The binder covers a patch of acid phosphatase made of tyrosine-bearing loops and a neighboring helical stretch rich in acidic side chains.

Target sequence: MKLLFVCLGNICRSPAAEAVMKKVIQNHHLTEKYICDSAGTCSYHEGQQADSRMRKVGKSRGYQVDSISRPVVSSDFKNFDYIFAMDNDNYYELLDRCPEQYKQKIFKMVDFCTTIKTTEVPDPYYGGEKGFHRVIDILEDACENLIIKLEEGKLIN

Starting binder: DRRRHRRKRAELRDLIVVMRRMAADNPDDPDHDAILAVLERAERAFRDHGDRIPDDDLDAFLHQLFKHRARIRRRARQ

The two are predicted to dock like this:
């Protein structure tokens, strides 16, 4: 099963989501069942590592945030089973680009949160270190419930 | 590297043109004045630095303007 995480630049939030979800999958002993990737709605960081601040904070919390930025491409809507938008702008951008037959694959990441109440995974780009920690806090909550829903077969859009 | 920087400068120049048009077309958008402020700063950076705009400033301009573009486009979808 193939999971794609999407934000604006694919240097902060979606690389963190990929790293957190990989760790959750590993902790549930499901590494043979799930493949994670991340992409951006924009391409200007293509080929670059994740933001050094996100990599540093991620490492301090036990995550290897090692994705290389790439844009979302049209084949992603067919090739991935589920696609997770970090914020509302990402979500509607994906819906606009997605063929009708695949739109049910697109979810908001925060819809899987169970303890943290938030409407989006906030963009940490201009914040201090607390913003990067907040992103990971939200993603830890969301990804733990997401793996449970995936294993129960309960992702319905 | 120099090729990535050149590509980003080209993209920022194109984005400035697009965003000036989008701001003019949406004078009542809540972010209108914020967009114009970023545009002026980006244009000034080209005037002051030319091809040597610092990497961090170039990335920040692209980030801010692409974020504003996404938000205006979402609001305009009625």
């Amino acid at each position: 099963m193939k999971l794609l995480f999407v934000c604006l630049g694919n240097i902060c939030r979606s690389p963190a989501a990929e790293a957190v979800m990989k760790k959750v999958i590993q902790n549930h002993h499901l590494t043979e069942k799930y493949i994670c990737d991340s992409a951006g709605t924009c391409s200007y960081h293509e080929g670059q590592q994740a933001d050094s601040r996100m990599r540093k904070v991620g490492k301090s919390r036990g995550y290897q945030v090692d994705s290389i930025s790439r844009p979302v491409v049209s084949s992603d809507f067919k090739n991935f089973d589920y696609i997770f938008a970090m914020d509302n702008d990402n979500y509607y951008e994906l819906l606009d680009r997605c063929p009708e037959q695949y739109k049910q694959k697109i979810f908001k990441m925060v819809d899987f949160c169970t303890t943290i109440k938030t409407t989006e995974v906030p963009d940490p780009y201009y914040g201090g270190e607390k913003g990067f920690h907040r992103v990971i806090d939200i993603l830890e909550d969301a990804c733990e419930n997401l793996i449970i829903k995936l294993e129960e077969g309960k992702l319905i859009n | 590297d120099r090729r990535r920087h050149r590509r980003k400068r080209a993209e920022l120049r194109d984005l400035i043109v697009v965003m000036r048009r989008m701001a003019a077309d949406n004078p009542d958008d809540p972010d209108h004045d914020a967009i114009l402020a970023v545009l002026e700063r980006a244009e000034r950076a080209f005037r002051d630095h030319g091809d040597r705009i610092p990497d961090d400033d170039l990335d920040a301009f692209l980030h801010q303007l692409f974020k504003h573009r996404a938000r205006i486009r979402r609001r305009a979808r009625q």

All structures and binding effects here are computed predictions, and none was measured. Binder helix 1 lies against target Y44 and Q48, while helix 3 runs from target Y44 and Y126 toward D89 and Y92. Each mutant carries swaps in the binder and is compared with the parent sequence, the best design so far, which stays in place unless a mutant betters it.

Problem: Binder R71 and R77, in helix 3, form salt bridges with target D89 and D96, respectively. What's R71S+R77H likely to do to binding?

Solution: Likely enhance it, and both swaps are kept. S71 hydrogen-bonds to target D89, while H77 packs against and hydrogen-bonds to Y92. These shorter polar side chains may fit the target helix better, though neither can be credited alone.

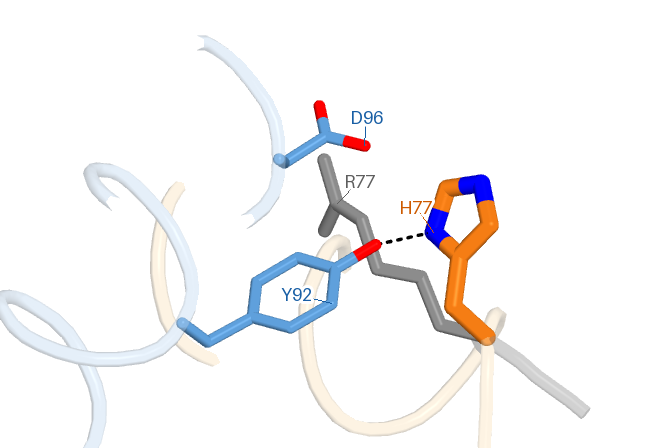
R77H near target Y92 and D96, with the old side chain gray, the new one orange and target residues blue. Only one of the repeated predictions is pictured each time, with dashes for its possible hydrogen bonds; the description keeps to bonds found in a majority of the models.

Problem: Binder R4 rests against target Q48, and A70 against D89. Is R4W+A70L predicted to hold the target more firmly than the parent sequence does?

Solution: No, far less firmly. No reliable bound arrangement emerges, so contacts cannot explain the loss.

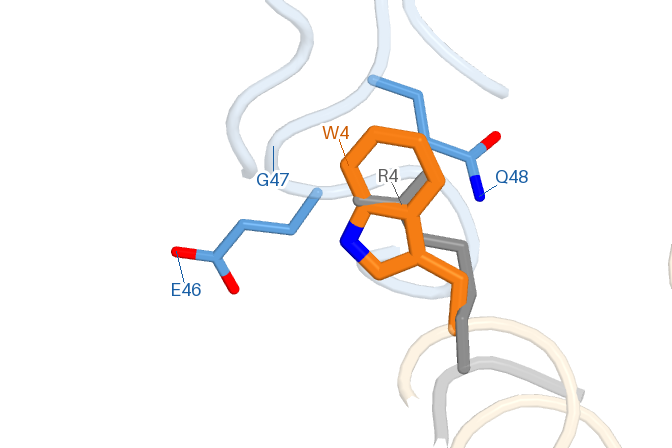
R4W near target E46, G47 and Q48.

Problem: Binder A60 has a backbone hydrogen bond with target Y126, and L62 touches Y44. Would A60S+L62M be expected to raise or lower binding?

Solution: Lower it, most likely. Both contacts persist and new hydrogen bonds appear nearby, but binder K8 loses its bond to target Q48, which may contribute.

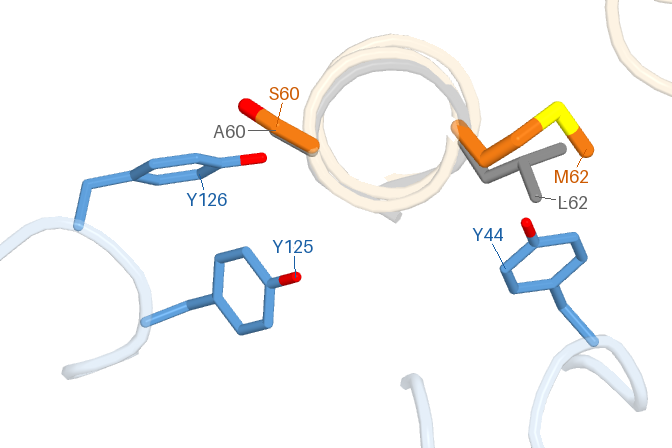
A60S+L62M near target Y44, Y125 and Y126.

Problem: Binder D59 touches target H45, while R74 lies against N88, D89 and Y92, salt-bridging D89. What's D59L+R74E likely to do to binding?

Solution: Likely diminish it greatly. L59 makes a backbone hydrogen bond with target Y126 and E74 bonds to N88, but binder H63 loses target D123 and Y125. Reversing a charge beside acidic D89 may unsettle the helix.

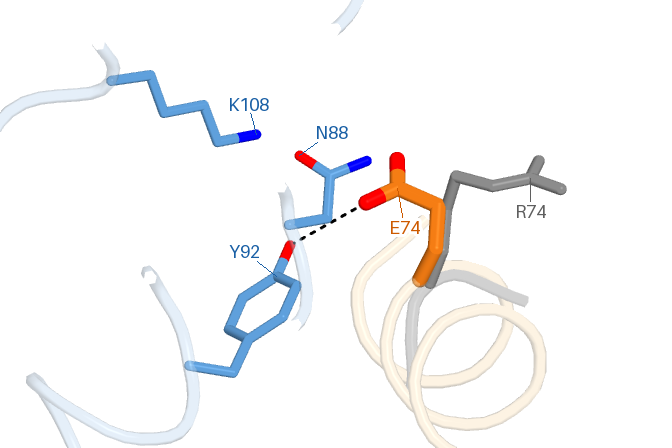
R74E near target N88, Y92 and K108, with the old binder laid onto the new pose.

Problem: Binder Q64 touches and hydrogen-bonds to target Y126, and A70 meets D89. Does Q64Y+A70Y leave the target more firmly bound in the model?

Solution: No, less firmly. Y70 reaches target L8, T41, C42, D89 and E93, while Y64 has only a backbone bond with Y126. The added contacts may not repay the lost packing or the cost of covering acidic groups.

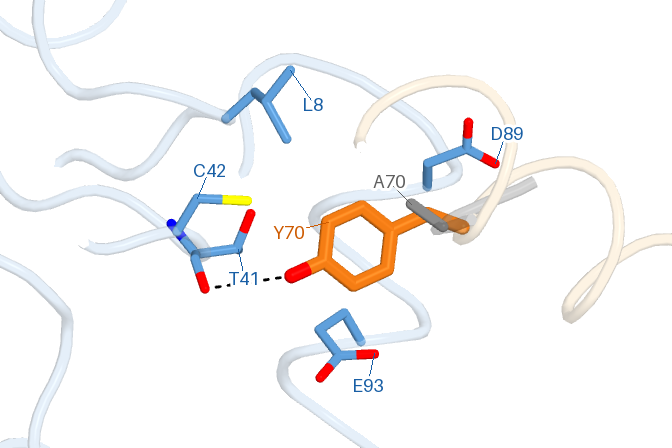
A70Y among target L8, T41, C42, D89 and E93.

Problem: Binder F66 sits against target C42 and Y44, and S71 hydrogen-bonds to D89. Should we expect F66W+S71V to raise or lower binding?

Solution: Lower it sharply, most likely. W66 adds contact with target L8, but V71 only grazes D89. Valine cannot replace serine's hydrogen bond, and tryptophan may be too bulky.

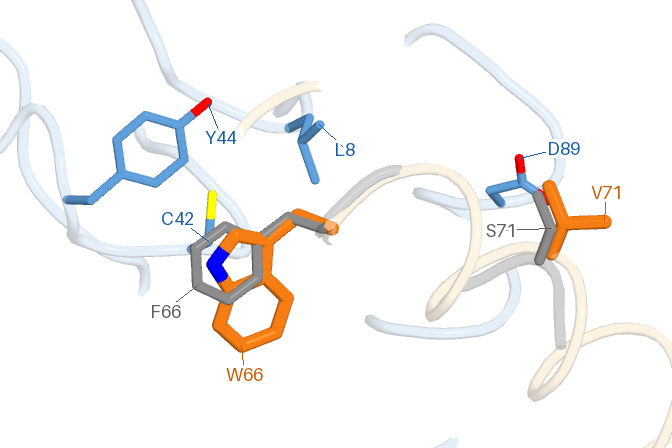
F66W+S71V near target L8, C42, Y44 and D89.

Problem: Binder A60 has a backbone bond with target Y126, and S71 bonds to D89. How is A60P+S71R likely to affect binding?

Solution: Likely diminish it greatly. P60 adds packing against target Y126 and R71 regains the D89 salt bridge, so the contacts offer no explanation. Proline may strain helix 3.

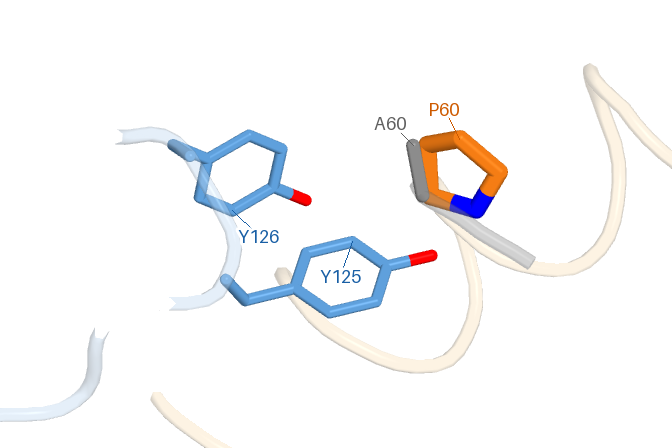
A60P beside target Y125 and Y126.

Problem: Binder L62 touches target Y44, and R74 spans N88, D89 and Y92. Is L62F+R74E predicted to grip more firmly than the parent sequence?

Solution: No, less firmly. F62 contacts target C42 and Y44 while binder F66 loses both, suggesting that the rings compete. E74 touches only target N88, giving up the salt bridge.

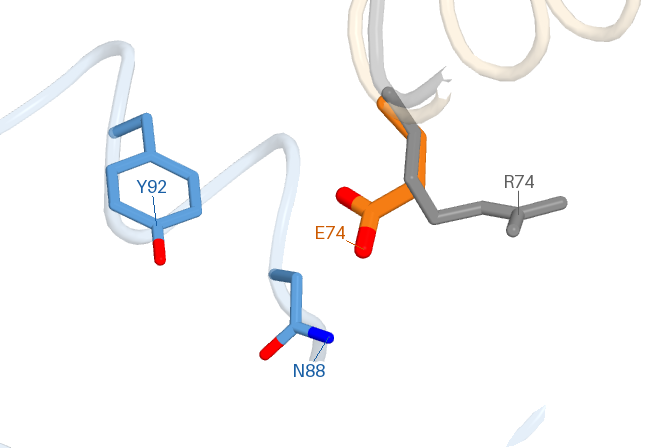
R74E near target N88 and Y92, with the old binder laid onto the new pose.

Problem: Binder A70 touches target D89, and R74 pairs with its charge. Would A70K+R74L be expected to raise or lower binding?

Solution: Lower it steeply, most likely. The model finds no dependable placement. Leucine cannot form arginine's salt bridge, but that explanation remains a guess.

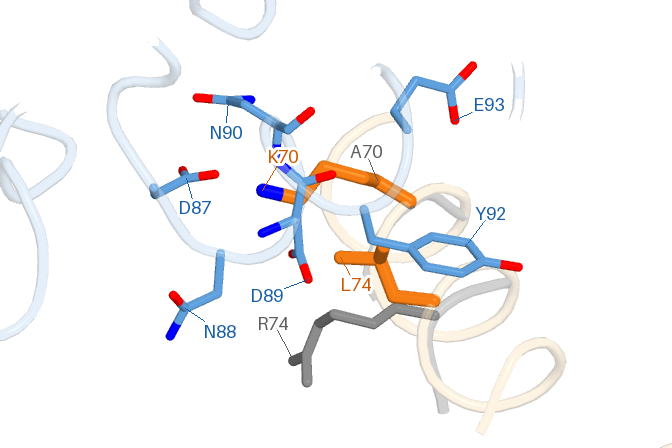
A70K+R74L near target N88, D89, Y92 and E93, with the mutant laid onto the earlier pose.

Problem: Binder L62 leans on target Y44, and Q64 touches and bonds to Y126. What's L62N+Q64E likely to do to binding?

Solution: Likely diminish it. N62 adds a hydrogen bond to target Y44, but E64 stops packing against Y126 and binder K8 releases target Q48. Extra negative charge may also suit this acidic surface poorly.

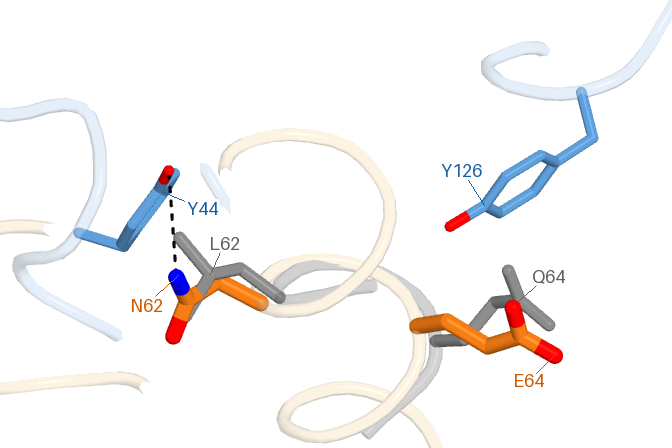
L62N+Q64E near target Y44 and Y126.

Problem: Binder A60 meets target Y126 through a backbone bond, and L62 touches Y44. Does A60H+L62A leave the target more firmly bound in the model?

Solution: Yes, more firmly, and both swaps join the parent sequence. H60 adds packing and another hydrogen bond to target Y126. A62 still touches Y44, which gains bonds from binder L58 and D59. Histidine's polar ring plausibly suits tyrosine, while alanine may let the helix settle closer.

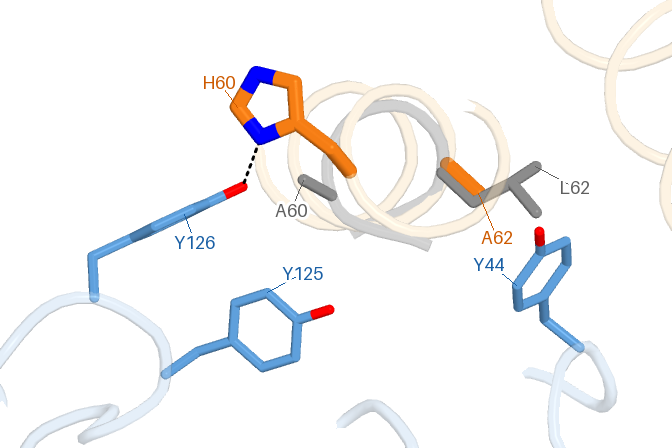
A60H+L62A near target Y44, Y125 and Y126.

Problem: Binder H60 touches and bonds to target Y126, and A62 touches Y44. Relative to the parent sequence, would H60V+A62I be expected to raise or lower binding?

Solution: Lower it greatly, most likely. V60 merely brushes target Y125 and Y126. I62 still meets Y44, but binder E11 and L58 lose their contacts with it, perhaps because the branched side chain crowds the loop.

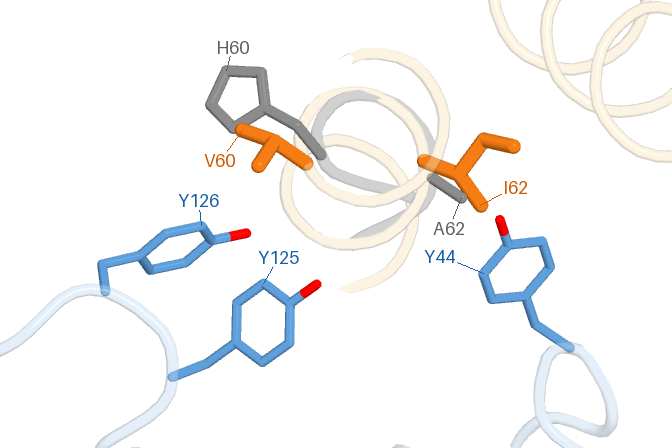
H60V+A62I near target Y44, Y125 and Y126.

Problem: Binder K8, in helix 1, lies along target Y44 and bonds to Q48, while S71 bonds to D89. What's K8A+S71N likely to do to binding?

Solution: Likely diminish it severely. No trustworthy complex is predicted. Alanine lacks lysine's reach, but either swap could be responsible.

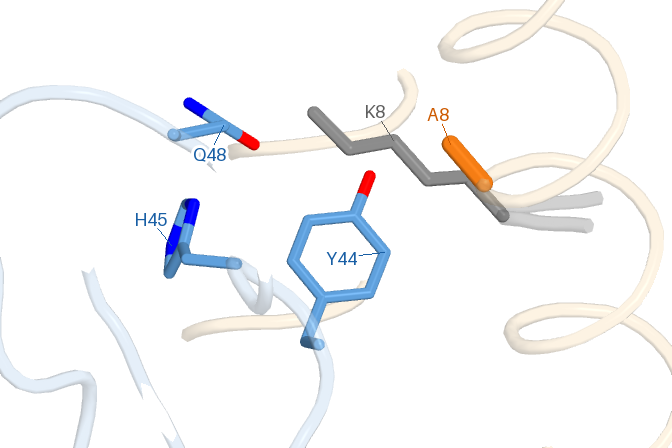
K8A near target Y44, H45 and Q48.

Problem: In helix 1, binder R4 touches target Q48, while E11 bonds to S43 and touches Y44. Is R4M+E11M predicted to hold the target more firmly?

Solution: Yes, more firmly, and both swaps carry forward. M4 scarcely reaches target E46 and Q48, M11 rests on Y44, and binder R7 gains a bond to the backbone of target S43. Flexible, nonpolar methionine may suit the tyrosine ring better than glutamate, though the swaps are not tested separately.

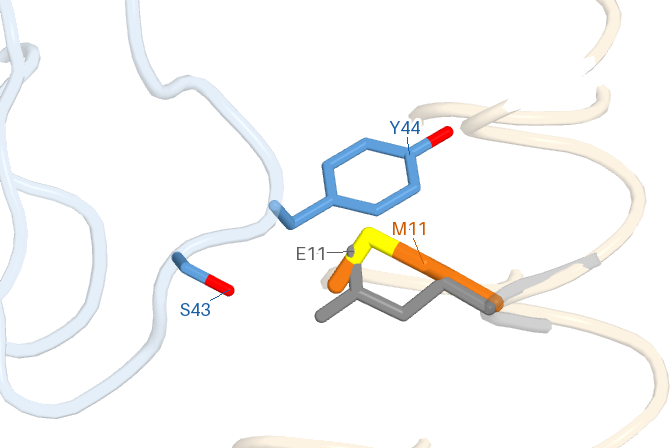
E11M beside target S43 and Y44.

Problem: Binder K8 contacts target Y44 and Q48, and L58 has a backbone bond with Y44. Should we expect K8Y+L58F to raise or lower binding?

Solution: Lower it sharply, most likely. Both new rings touch target Y44, but the hydrogen bonds at these positions vanish, as do those from binder R7. Aromatic packing seems a poor substitute for that polar network.

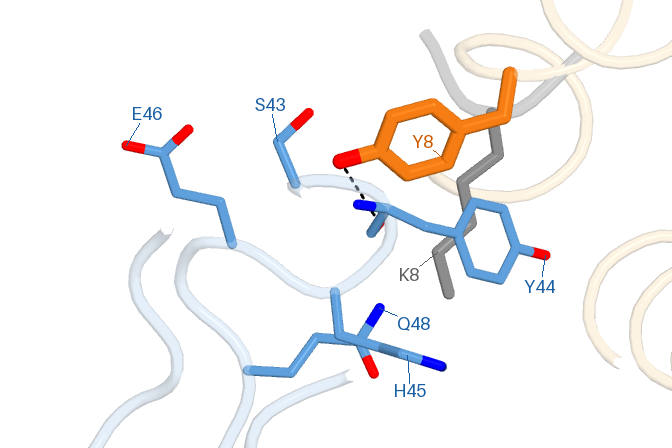
K8Y near target S43, Y44 and Q48.

Problem: Binder R7 bonds to the backbone of target S43 and Y44, while H63 bonds to D123 and touches Y125 and Y126. What's R7Y+H63Q likely to do to binding?

Solution: Likely diminish it greatly. The binder's placement becomes uncertain, possibly because its anchors on two loops change at once.

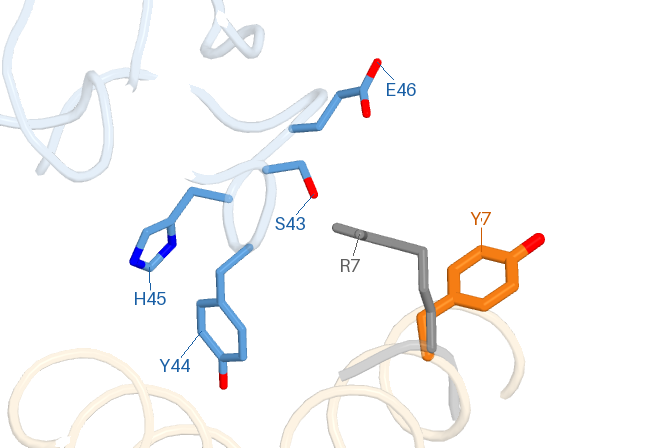
R7Y near target S43, Y44, H45 and E46, with the mutant laid onto the earlier pose.

Problem: Binder F66 nestles among target L8, C42 and Y44, and A70 touches D89. Does F66V+A70H give a firmer predicted hold?

Solution: No, a much weaker one. V66 no longer reaches target Y44. H70 still touches D89, but binder S71 loses its bond there. One side chain may be too small and the other too large.

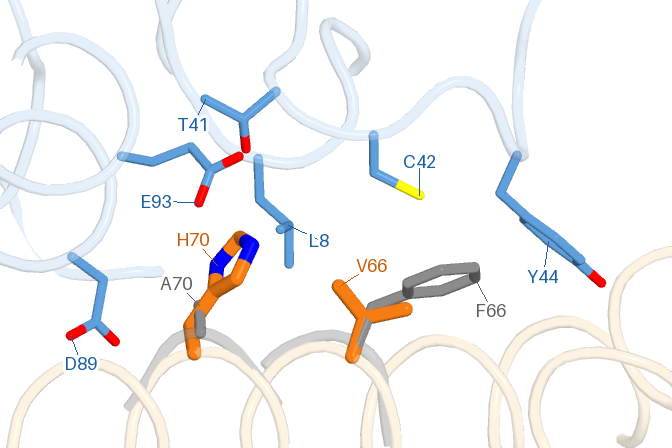
F66V+A70H near target L8, C42, Y44 and D89.

Problem: Binder K8 contacts target Y44 and Q48, and Q64 rests on Y126. Would K8T+Q64T be expected to raise or lower binding?

Solution: Lower it, most likely. T8 keeps target Y44 but appears too short for Q48. T64 hydrogen-bonds to Y126 while binder H60 loses its own bonds there, suggesting an unhelpful trade.

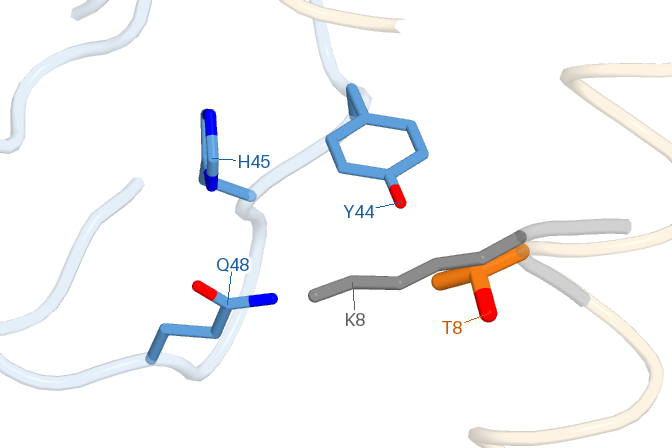
K8T near target Y44, H45 and Q48.

Problem: Binder D59 touches and bonds to target Y44, and K67 salt-bridges D123. How is D59E+K67L likely to affect binding?

Solution: Likely diminish it. E59 stays on target Y44 without the backbone bond, and L67 touches L8 instead of D123. Losing the charge pair is a plausible cause.

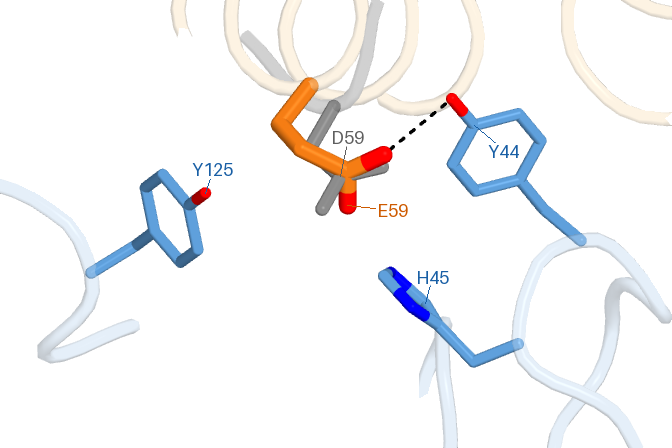
D59E near target Y44, H45 and Y125.

The best design carries R4M+E11M+A60H+L62A+R71S+R77H and is predicted to bind far better than the starting binder.

Final sequence: DRRMHRRKRAMLRDLIVVMRRMAADNPDDPDHDAILAVLERAERAFRDHGDRIPDDDLDHFAHQLFKHRASIRRRAHQ

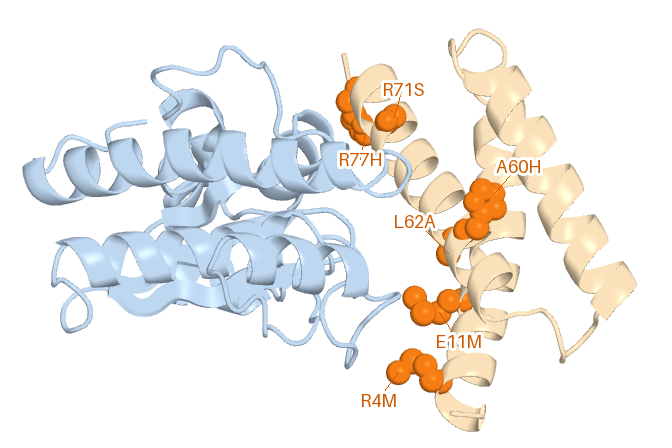
The final complex, with the target pale blue, the binder pale orange and side chains that differ from the start as orange spheres.

The predictions favor a binder that surrounds target Y44 with both packing and hydrogen bonds. Binder M11, a small A62 and an aromatic F66 supply nonpolar contact, D59 bonds to the tyrosine, and the long, basic R7 and K8 reach the loop's backbone and Q48. At target D123, Y125 and Y126, they favor polar rings at binder positions 60 and 63, glutamine at 64 and a positive charge at 67.

Along the target's acidic helix, the preferred binder has a small A70, a short hydrogen-bonding S71, R73 and R74 paired with target E93 and D89, and H77 against Y92. The predictions disfavor larger residues at binder positions 62 and 70, and replacing K8, Q64, S71 or R74, even when new contacts appear. Because every swap comes with a partner, these preferences for single positions remain inferences.